An arginine flanked by two phenylalanines marked the strand at the centre of the site examined here, on a bacterial EthD domain-containing protein. Variants of a 94-residue minibinder were ranked against this target in successive steps, each compared with the best design so far, termed the template. All structures were predicted, and every effect came from comparing computed interfaces rather than from measurement.

Target sequence: MSIKTILGYDIVPGVSEEEYEAWLFDVHAPDLLANPHLDKIVFNKVLRPVTQASGGTADVPEGLTFYRIAEMYYADEEAYQRYLAWFDENPLPKDRGPGGRTAFRFYLVTESTTVTR

Starting binder sequence: MEERIREIAAEFDVELISAEAFPLPNGLAIVSIDGYSLRLDNYFTIFILIRASDLETELMYRGVAKYIRESLEKLASRKSGWLFFEYNFIKDNN

Predicted complex (target, then binder):
């Protein structure tokens, strides 16, 4: 049974988008993917909310911000548990990790069912 | 809300990185708190499930103080330099 974790996050104030993305793609993603139990990461930058039946975004309050969303894929629950254990045994130095860069908003473990055409 | 949480965190020698409340269905909310412990030299994140009507109340702030303290105790016992997440629920007025 496939497991996907879904993380909502923002960039910590004071960190530019350029700095964050350079770190995210050049440092953090490779460090995460060194864990042999993590199959894939997908990073999603939210383009817009849908606030109308037509699919438009009218009437969004000024200043409303939306999270970025990461999806992390594991073969099954055992793989996810081994992923957690692997980082306990192989901790990242904190200066390479998300602390001080990423503001986490939610973190969910989901069981995935894929339906295709 | 953020300024009061910052004051509470400071009592535990924690630098508040971020705090935000997110509405959920059925009159609930999640309060997310990202902190840095100066004493432990490490980061942590707390997610608190609370009734939306309890946001910015003394109940919420007592819960914040409780879960910061508990999270620091758990963080102190861990040897990982990895990101620490804790999801907590406020159920009563203790």
């Amino acid at each position: 049974m496939s497991i996907k974790t879904i993380l909502g996050y923002d960039i910590v104030p004071g960190v530019s988008e350029e700095e964050y993305e350079a770190w995210l793609f050049d440092v953090h993603a490779p460090d995460l993917l060194a864990n042999p139990h993590l199959d894939k990461i997908v990073f999603n930058k939210v383009l817009r909310p849908v606030t109308q039946a037509s699919g438009g975004t009218a009437d969004v309050p000024e200043g409303l911000t939306f999270y970025r969303i990461a999806e992390m894929y594991y073969a099954d629950e055992e793989a996810y548990q081994r992923y957690l254990a692997w980082f306990d045994e192989n901790p990242l130095p904190k200066d390479r990790g998300p602390g001080g860069r990423t503001a986490f908003r939610f973190y969910l473990v989901t069981e995935s069912t894929t339906v295709t055409r | 809300m953020e300024e009061r949480i910052r004051e509470i965190a400071a009592e535990f020698d924690v630098e508040l990185i971020s705090a935000e409340a997110f509405p959920l269905p059925n009159g609930l909310a999640i309060v997310s708190i990202d902190g840095y412990s100066l004493r432990l030299d490490n980061y942590f994140t707390i997610f608190i499930l609370i009734r939306a009507s309890d946001l910015e109340t003394e109940l919420m702030y007592r819960g914040v103080a409780k879960y910061i303290r508990e999270s620091l105790e758990k963080l102190a016992s861990r040897k990982s330099g990895w990101l620490f997440f804790e999801y907590n629920f406020i159920k009563d007025n203790n």

## Step 1: Trp82 to His

Binder Trp82, on the fourth strand, rested against target Leu32, Phe87 and Leu92 before mutation to His. Predicted binding improved, and the variant became the template. His82 lay against target Pro98 and Phe104 instead, and binder Tyr43 gained contact with target Lys94. The smaller ring may have allowed a closer fit beside the central strand of the site.

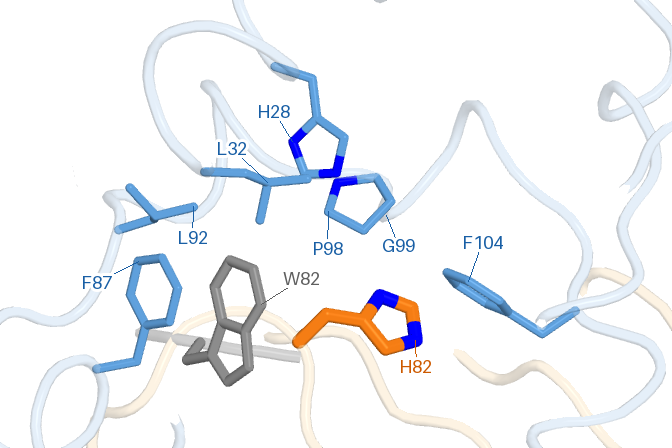
Trp82 to His, with the old side chain in gray, the new one in orange and target residues, including Leu32, Phe87, Leu92, Pro98 and Phe104, in blue. These views use one predicted model apiece and draw its polar contacts as dashes; some don't hold up in repeat predictions, and the text doesn't count them.

## Step 2: Gly81 to Val

Gly81, in a binder loop that grazed target Pro91 and Leu92, was mutated to Val. Relative to the template, modelled binding deteriorated, and Gly was kept. Val81 found no stable partner. Binder His82 and Phe84 both came away from target Phe104, and His82 also left target Pro98, although binder Ser80 and Leu83 gained contacts. A branched residue probably distorted a turn that suited glycine.

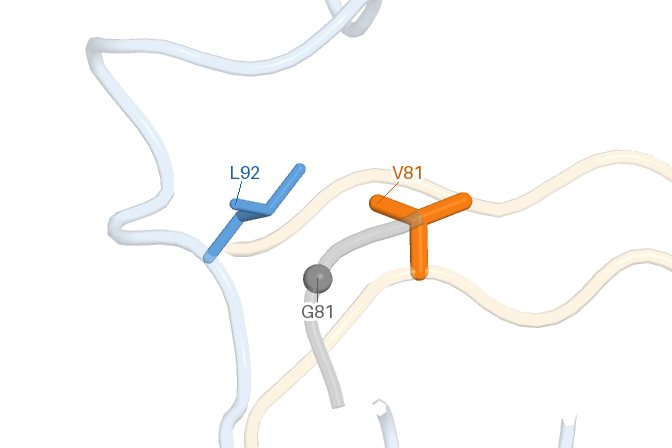
Gly81 to Val, beside target Leu92.

## Step 3: Asp41 to Tyr

Asp41, on the binder's third strand, lay against target Lys94 in a salt bridge and was mutated to Tyr. The prediction placed this variant far below the template, and it was dropped. Tyr41 made only a backbone hydrogen bond to that lysine, the binder shifted, and its Tyr43 lost contact with the same residue. Removing the short acidic side chain likely released an anchor.

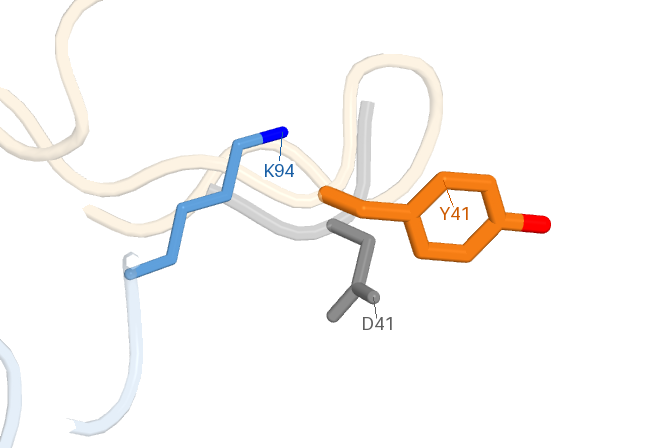
Asp41 to Tyr, beside target Lys94.

## Step 4: Asn42 to Lys

The neighbouring binder residue, Asn42, only brushed target Lys94 and was mutated to Lys. The variant showed improved predicted binding and became the template. Lys42 remained just as peripheral, but elsewhere binder Lys79 met target Pro91, binder Gly81 formed a backbone-to-backbone hydrogen bond with target Leu92, and binder His82 bonded to the backbone of target Gly99. The benefit appeared indirect, since the lysine's own contacts did not explain it.

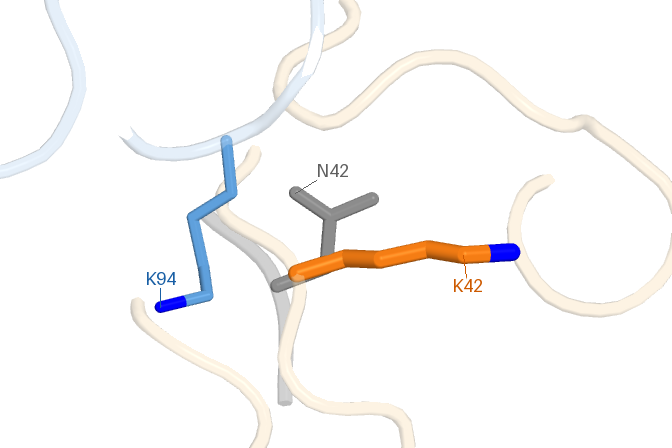
Asn42 to Lys, near target Lys94.

## Step 5: Tyr36 to Arg and Phe47 to His

Binder Tyr36, which skimmed target Lys94, was mutated to Arg, and binder Phe47, which covered target Phe104 through Tyr107, to His. The binder's predicted hold loosened greatly, and neither mutation was kept. The complex could no longer be modelled reliably, so no new contacts could be assigned. Placing a polar ring on a largely aromatic patch was a plausible cause, but the two mutations were not separated.

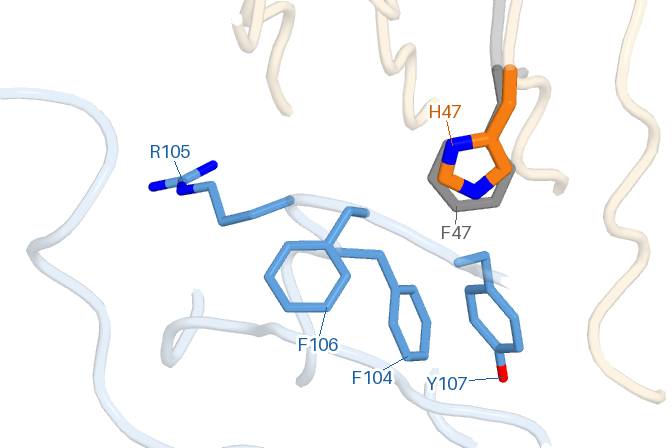
Phe47 to His, with target Phe104, Arg105, Phe106 and Tyr107.

## Step 6: Lys79 to Leu

Binder Lys79, a loop residue leaning on target Pro91, was mutated to Leu. The result was a large drop in predicted binding, and Lys stayed. Leu79 left the proline and merely grazed target Asp88. Among other changes, binder Gly81 lost its backbone bond to target Leu92 and binder Thr45 left target Phe104. The loop seemed to have been unseated, at a cost that new contacts from binder Glu20 and Leu83 did not offset.

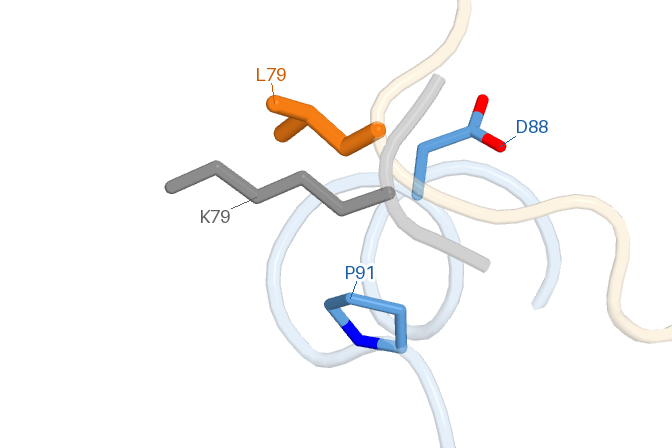
Lys79 to Leu, with target Asp88 and Pro91.

## Step 7: Ser32 to Ala and Asp34 to Asn

On the binder's second strand, Ser32 was mutated to Ala and Asp34 to Asn. They had touched target Arg105 and Ala103, respectively, and both had hydrogen-bonded to the backbone of target Phe104. Compared with the template, computed binding improved, and both mutations were carried forward.

Ala32 gave up its hydrogen bond but stayed against the arginine, while Asn34 kept the aspartate's contacts and also settled against target Phe104. Binder Ser18, Phe22 and His82 each lost an interaction. A less polar face may have been cheaper to bury against this strand, though neither mutation could be credited alone.

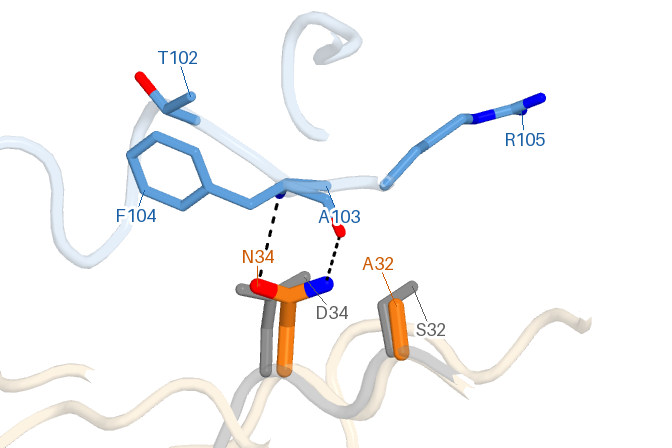
Ser32 to Ala and Asp34 to Asn, facing target Thr102, Ala103, Phe104 and Arg105.

## Step 8: Asp41 to Tyr on the updated template

Binder Asp41, still salt-bridged to target Lys94, was again mutated to Tyr. The variant ranked far below the template in predicted binding and was set aside. Tyr41 hardly reached the lysine, and although binder Tyr36 now lay against it, binder Thr45 lost its contact with target Phe104 and binder Gly81 its bond to target Leu92. An aromatic ring apparently could not replace the charge pair in either background.

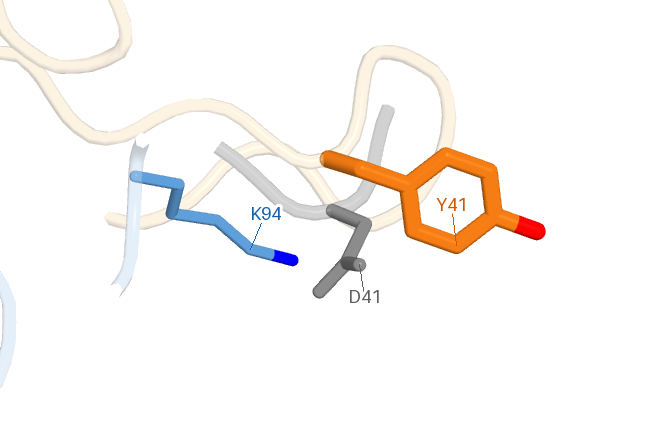
Asp41 to Tyr in the updated template, near target Lys94.

## Step 9: Glu20 to Ser

Glu20, on the binder's first strand, formed a salt bridge with target Arg105 while lying close to the like charge of target Asp10. Its Ser variant showed essentially unchanged predicted binding, so the template was retained. Ser20 made only marginal contact with the arginine. The lost attraction and the relieved repulsion may have roughly cancelled.

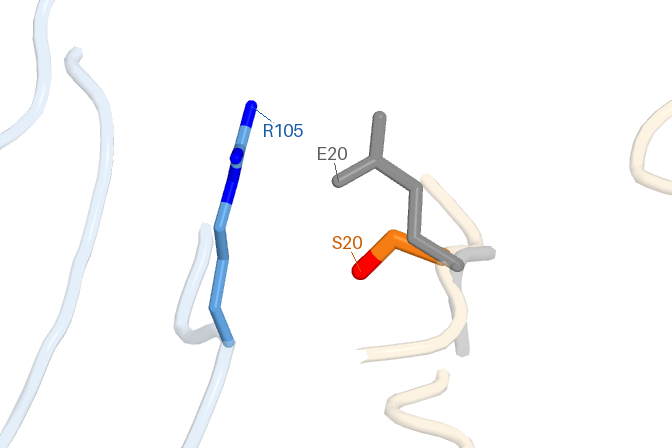
Glu20 to Ser, beside target Arg105.

## Step 10: Ser18 to Asp and Ala32 to Gly

Binder Ser18, in light contact with target Ala103, was mutated to Asp, and binder Ala32, resting on target Arg105, to Gly. With this pair the modelled hold on the target loosened, and both were discarded. Asp18 gained a salt bridge to the arginine, but Gly32 only skimmed the target strand and binder Thr45 left target Phe104. Lost packing may have outweighed the new charge pair, although neither mutation was tested alone.

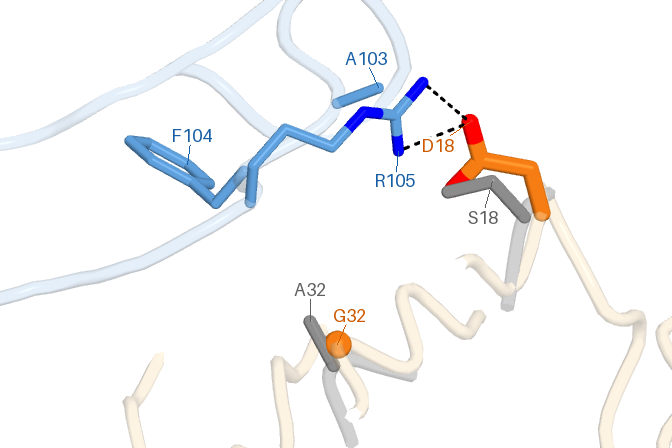
Ser18 to Asp and Ala32 to Gly, facing target Ala103, Phe104 and Arg105.

## Step 11: Ser80 to Gly and Glu86 to Asp

Binder Ser80, which brushed target Pro91 and Leu92, was mutated to Gly, and binder Glu86, which had no consistent target partner, to Asp. Predicted binding deteriorated sharply, and the template stood. Gly80 brushed the same residues, Asp86 stayed clear, and binder His82 regained its bond to target Gly99. These contacts did not explain the decline. A more flexible loop or a less stable fourth strand was possible.

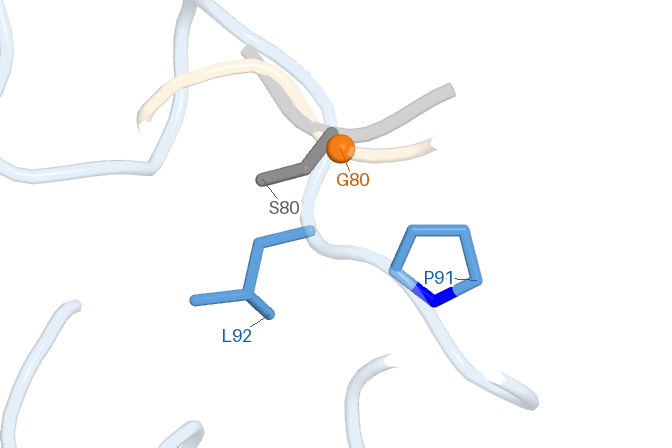
Ser80 to Gly, near target Pro91 and Leu92.

## Step 12: Ser77 to Lys

Ser77, on the binder's second helix, made no lasting contact with the target and was mutated to Lys. Relative to the template, predicted binding remained about the same, and the mutation was not adopted. Lys77 also stayed outside the interface, which probably explained the tolerance.

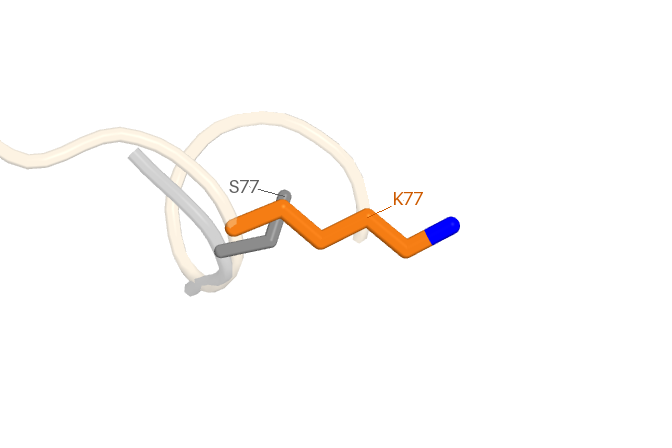
Ser77 to Lys, with no target residue close enough to be drawn.

## Step 13: Asp41 to Glu

Binder Asp41, both nestled against and salt-bridged to target Lys94, was lengthened to Glu. The computed ranking put this variant below the template, and Asp was retained. Glu41 preserved the salt bridge but not the close packing. Binder Thr45 left target Phe104, while binder Tyr36 and His82 gained hydrogen bonds. The penalty was milder than with Tyr, suggesting that both charge and side-chain length mattered.

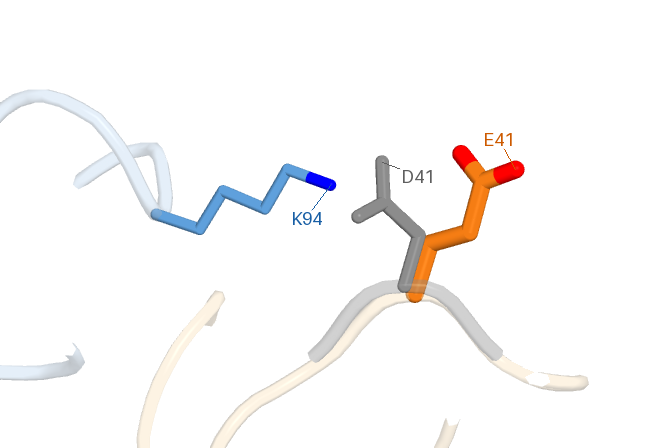
Asp41 to Glu, beside target Lys94.

## Step 14: Arg78 to Ile

Arg78, a binder loop residue salt-bridged to Asp88 on a target helix, was mutated to Ile. The variant showed greatly reduced predicted binding and was rejected. Ile78 made no persistent contact with the target, presumably because a short hydrocarbon side chain could neither reach nor pair with the carboxylate.

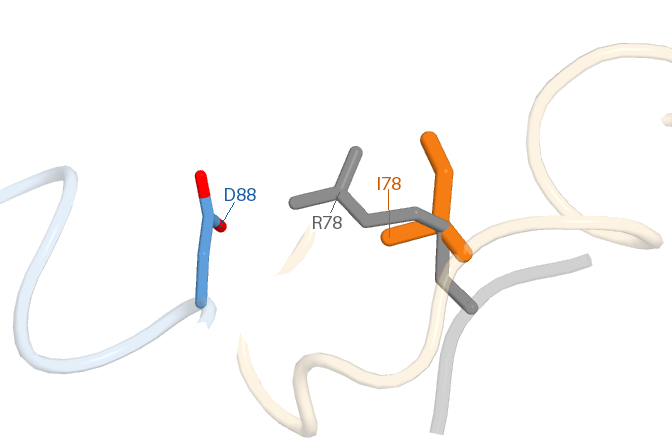
Arg78 to Ile, with target Asp88.

## Step 15: Tyr43 to Leu

Tyr43, on the binder's third strand, lay across target Lys94, Gly99 and Gly100 and was mutated to Leu. The expected hold on the target weakened severely, and Tyr was kept. The binder's position became too uncertain for contacts to be read. Glycines leave their backbone exposed, and a flat ring probably covered that surface better than a shorter, branched side chain could.

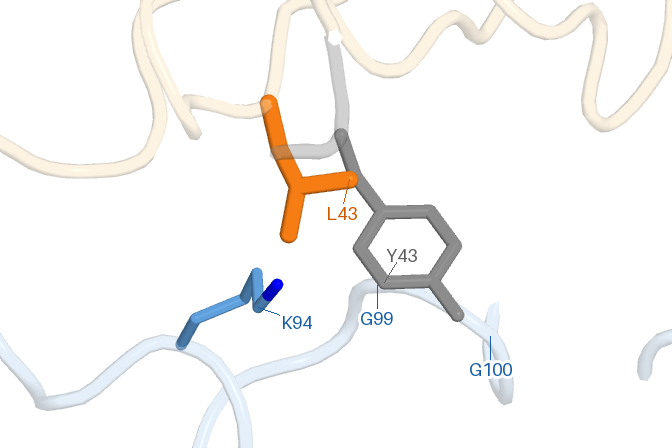
Tyr43 to Leu, with target Lys94, Gly99 and Gly100.

## Step 16: Arg78 to Lys

Binder Arg78, the salt-bridge partner of target Asp88, was mutated to Lys. Predicted binding held roughly steady, and Arg remained in the template. Lys78 formed the same bridge. Together with the Ile variant, this suggested that the position needed a long, positively charged side chain rather than arginine specifically.

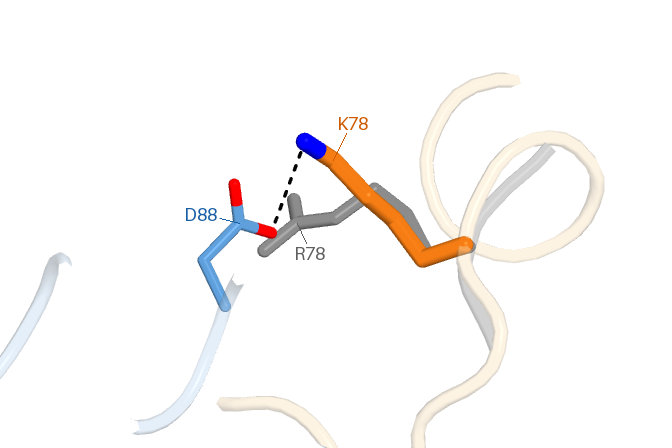
Arg78 to Lys, with target Asp88.

## Step 17: Ala32 to Asp

Binder Ala32, seated against target Arg105, was mutated to Asp. Relative to the template, modelled binding deteriorated greatly, and Ala was kept. Asp32 stayed against the arginine and added a salt bridge, but binder Thr45 lost contact with target Phe104. Accommodating and desolvating a carboxylate here may have cost more than the charge pair returned.

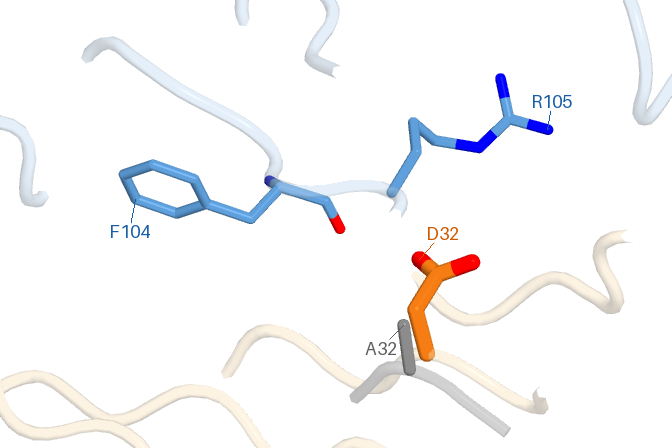
Ala32 to Asp, facing target Phe104 and Arg105.

## The best design and the target's preferences

The best design was the template established in step 7, carrying Ser32 to Ala, Asp34 to Asn, Asn42 to Lys and Trp82 to His. Its predicted binding was far better than that of the start, and its interface was modelled with confidence.

Final binder sequence: MEERIREIAAEFDVELISAEAFPLPNGLAIVAINGYSLRLDKYFTIFILIRASDLETELMYRGVAKYIRESLEKLASRKSGHLFFEYNFIKDNN

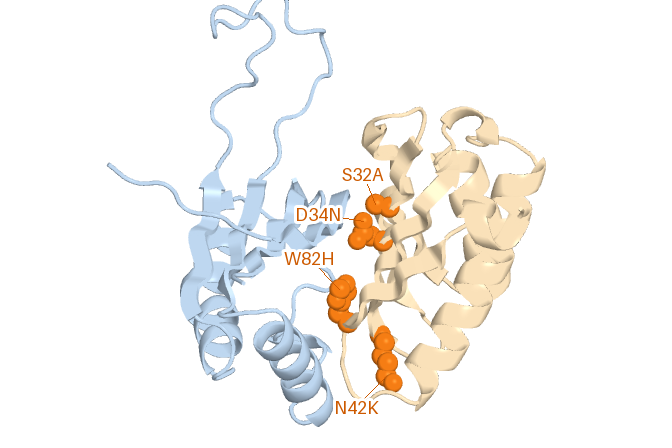
The final complex, with the target in pale blue, the binder in pale orange and the side chains that differ from the start as orange spheres.

The predictions favored a largely uncharged binder face over the target strand from Ala103 to Tyr107. This face combined a small Ala32, a hydrogen-bonding Asn34, Thr45 and the rings of Phe47, His82 and Phe84, with His preferred to the bulkier Trp at position 82. Around it, they favored a short acid at binder position 41 for target Lys94, Arg or Lys at binder position 78 for target Asp88, and an aromatic ring at binder position 43 over target Gly99 and Gly100. The binder loop beside target Pro91 and Leu92 fared best with Lys79 and Gly81, whereas binder positions 20 and 77 tolerated the mutations tried.

The predictions disfavored removing the charge at binder position 41 or 78, and placing branched aliphatic residues at 43, 79 or 81. They also gave no support to adding acids around target Arg105: both variants that did so gained a salt bridge yet ranked lower.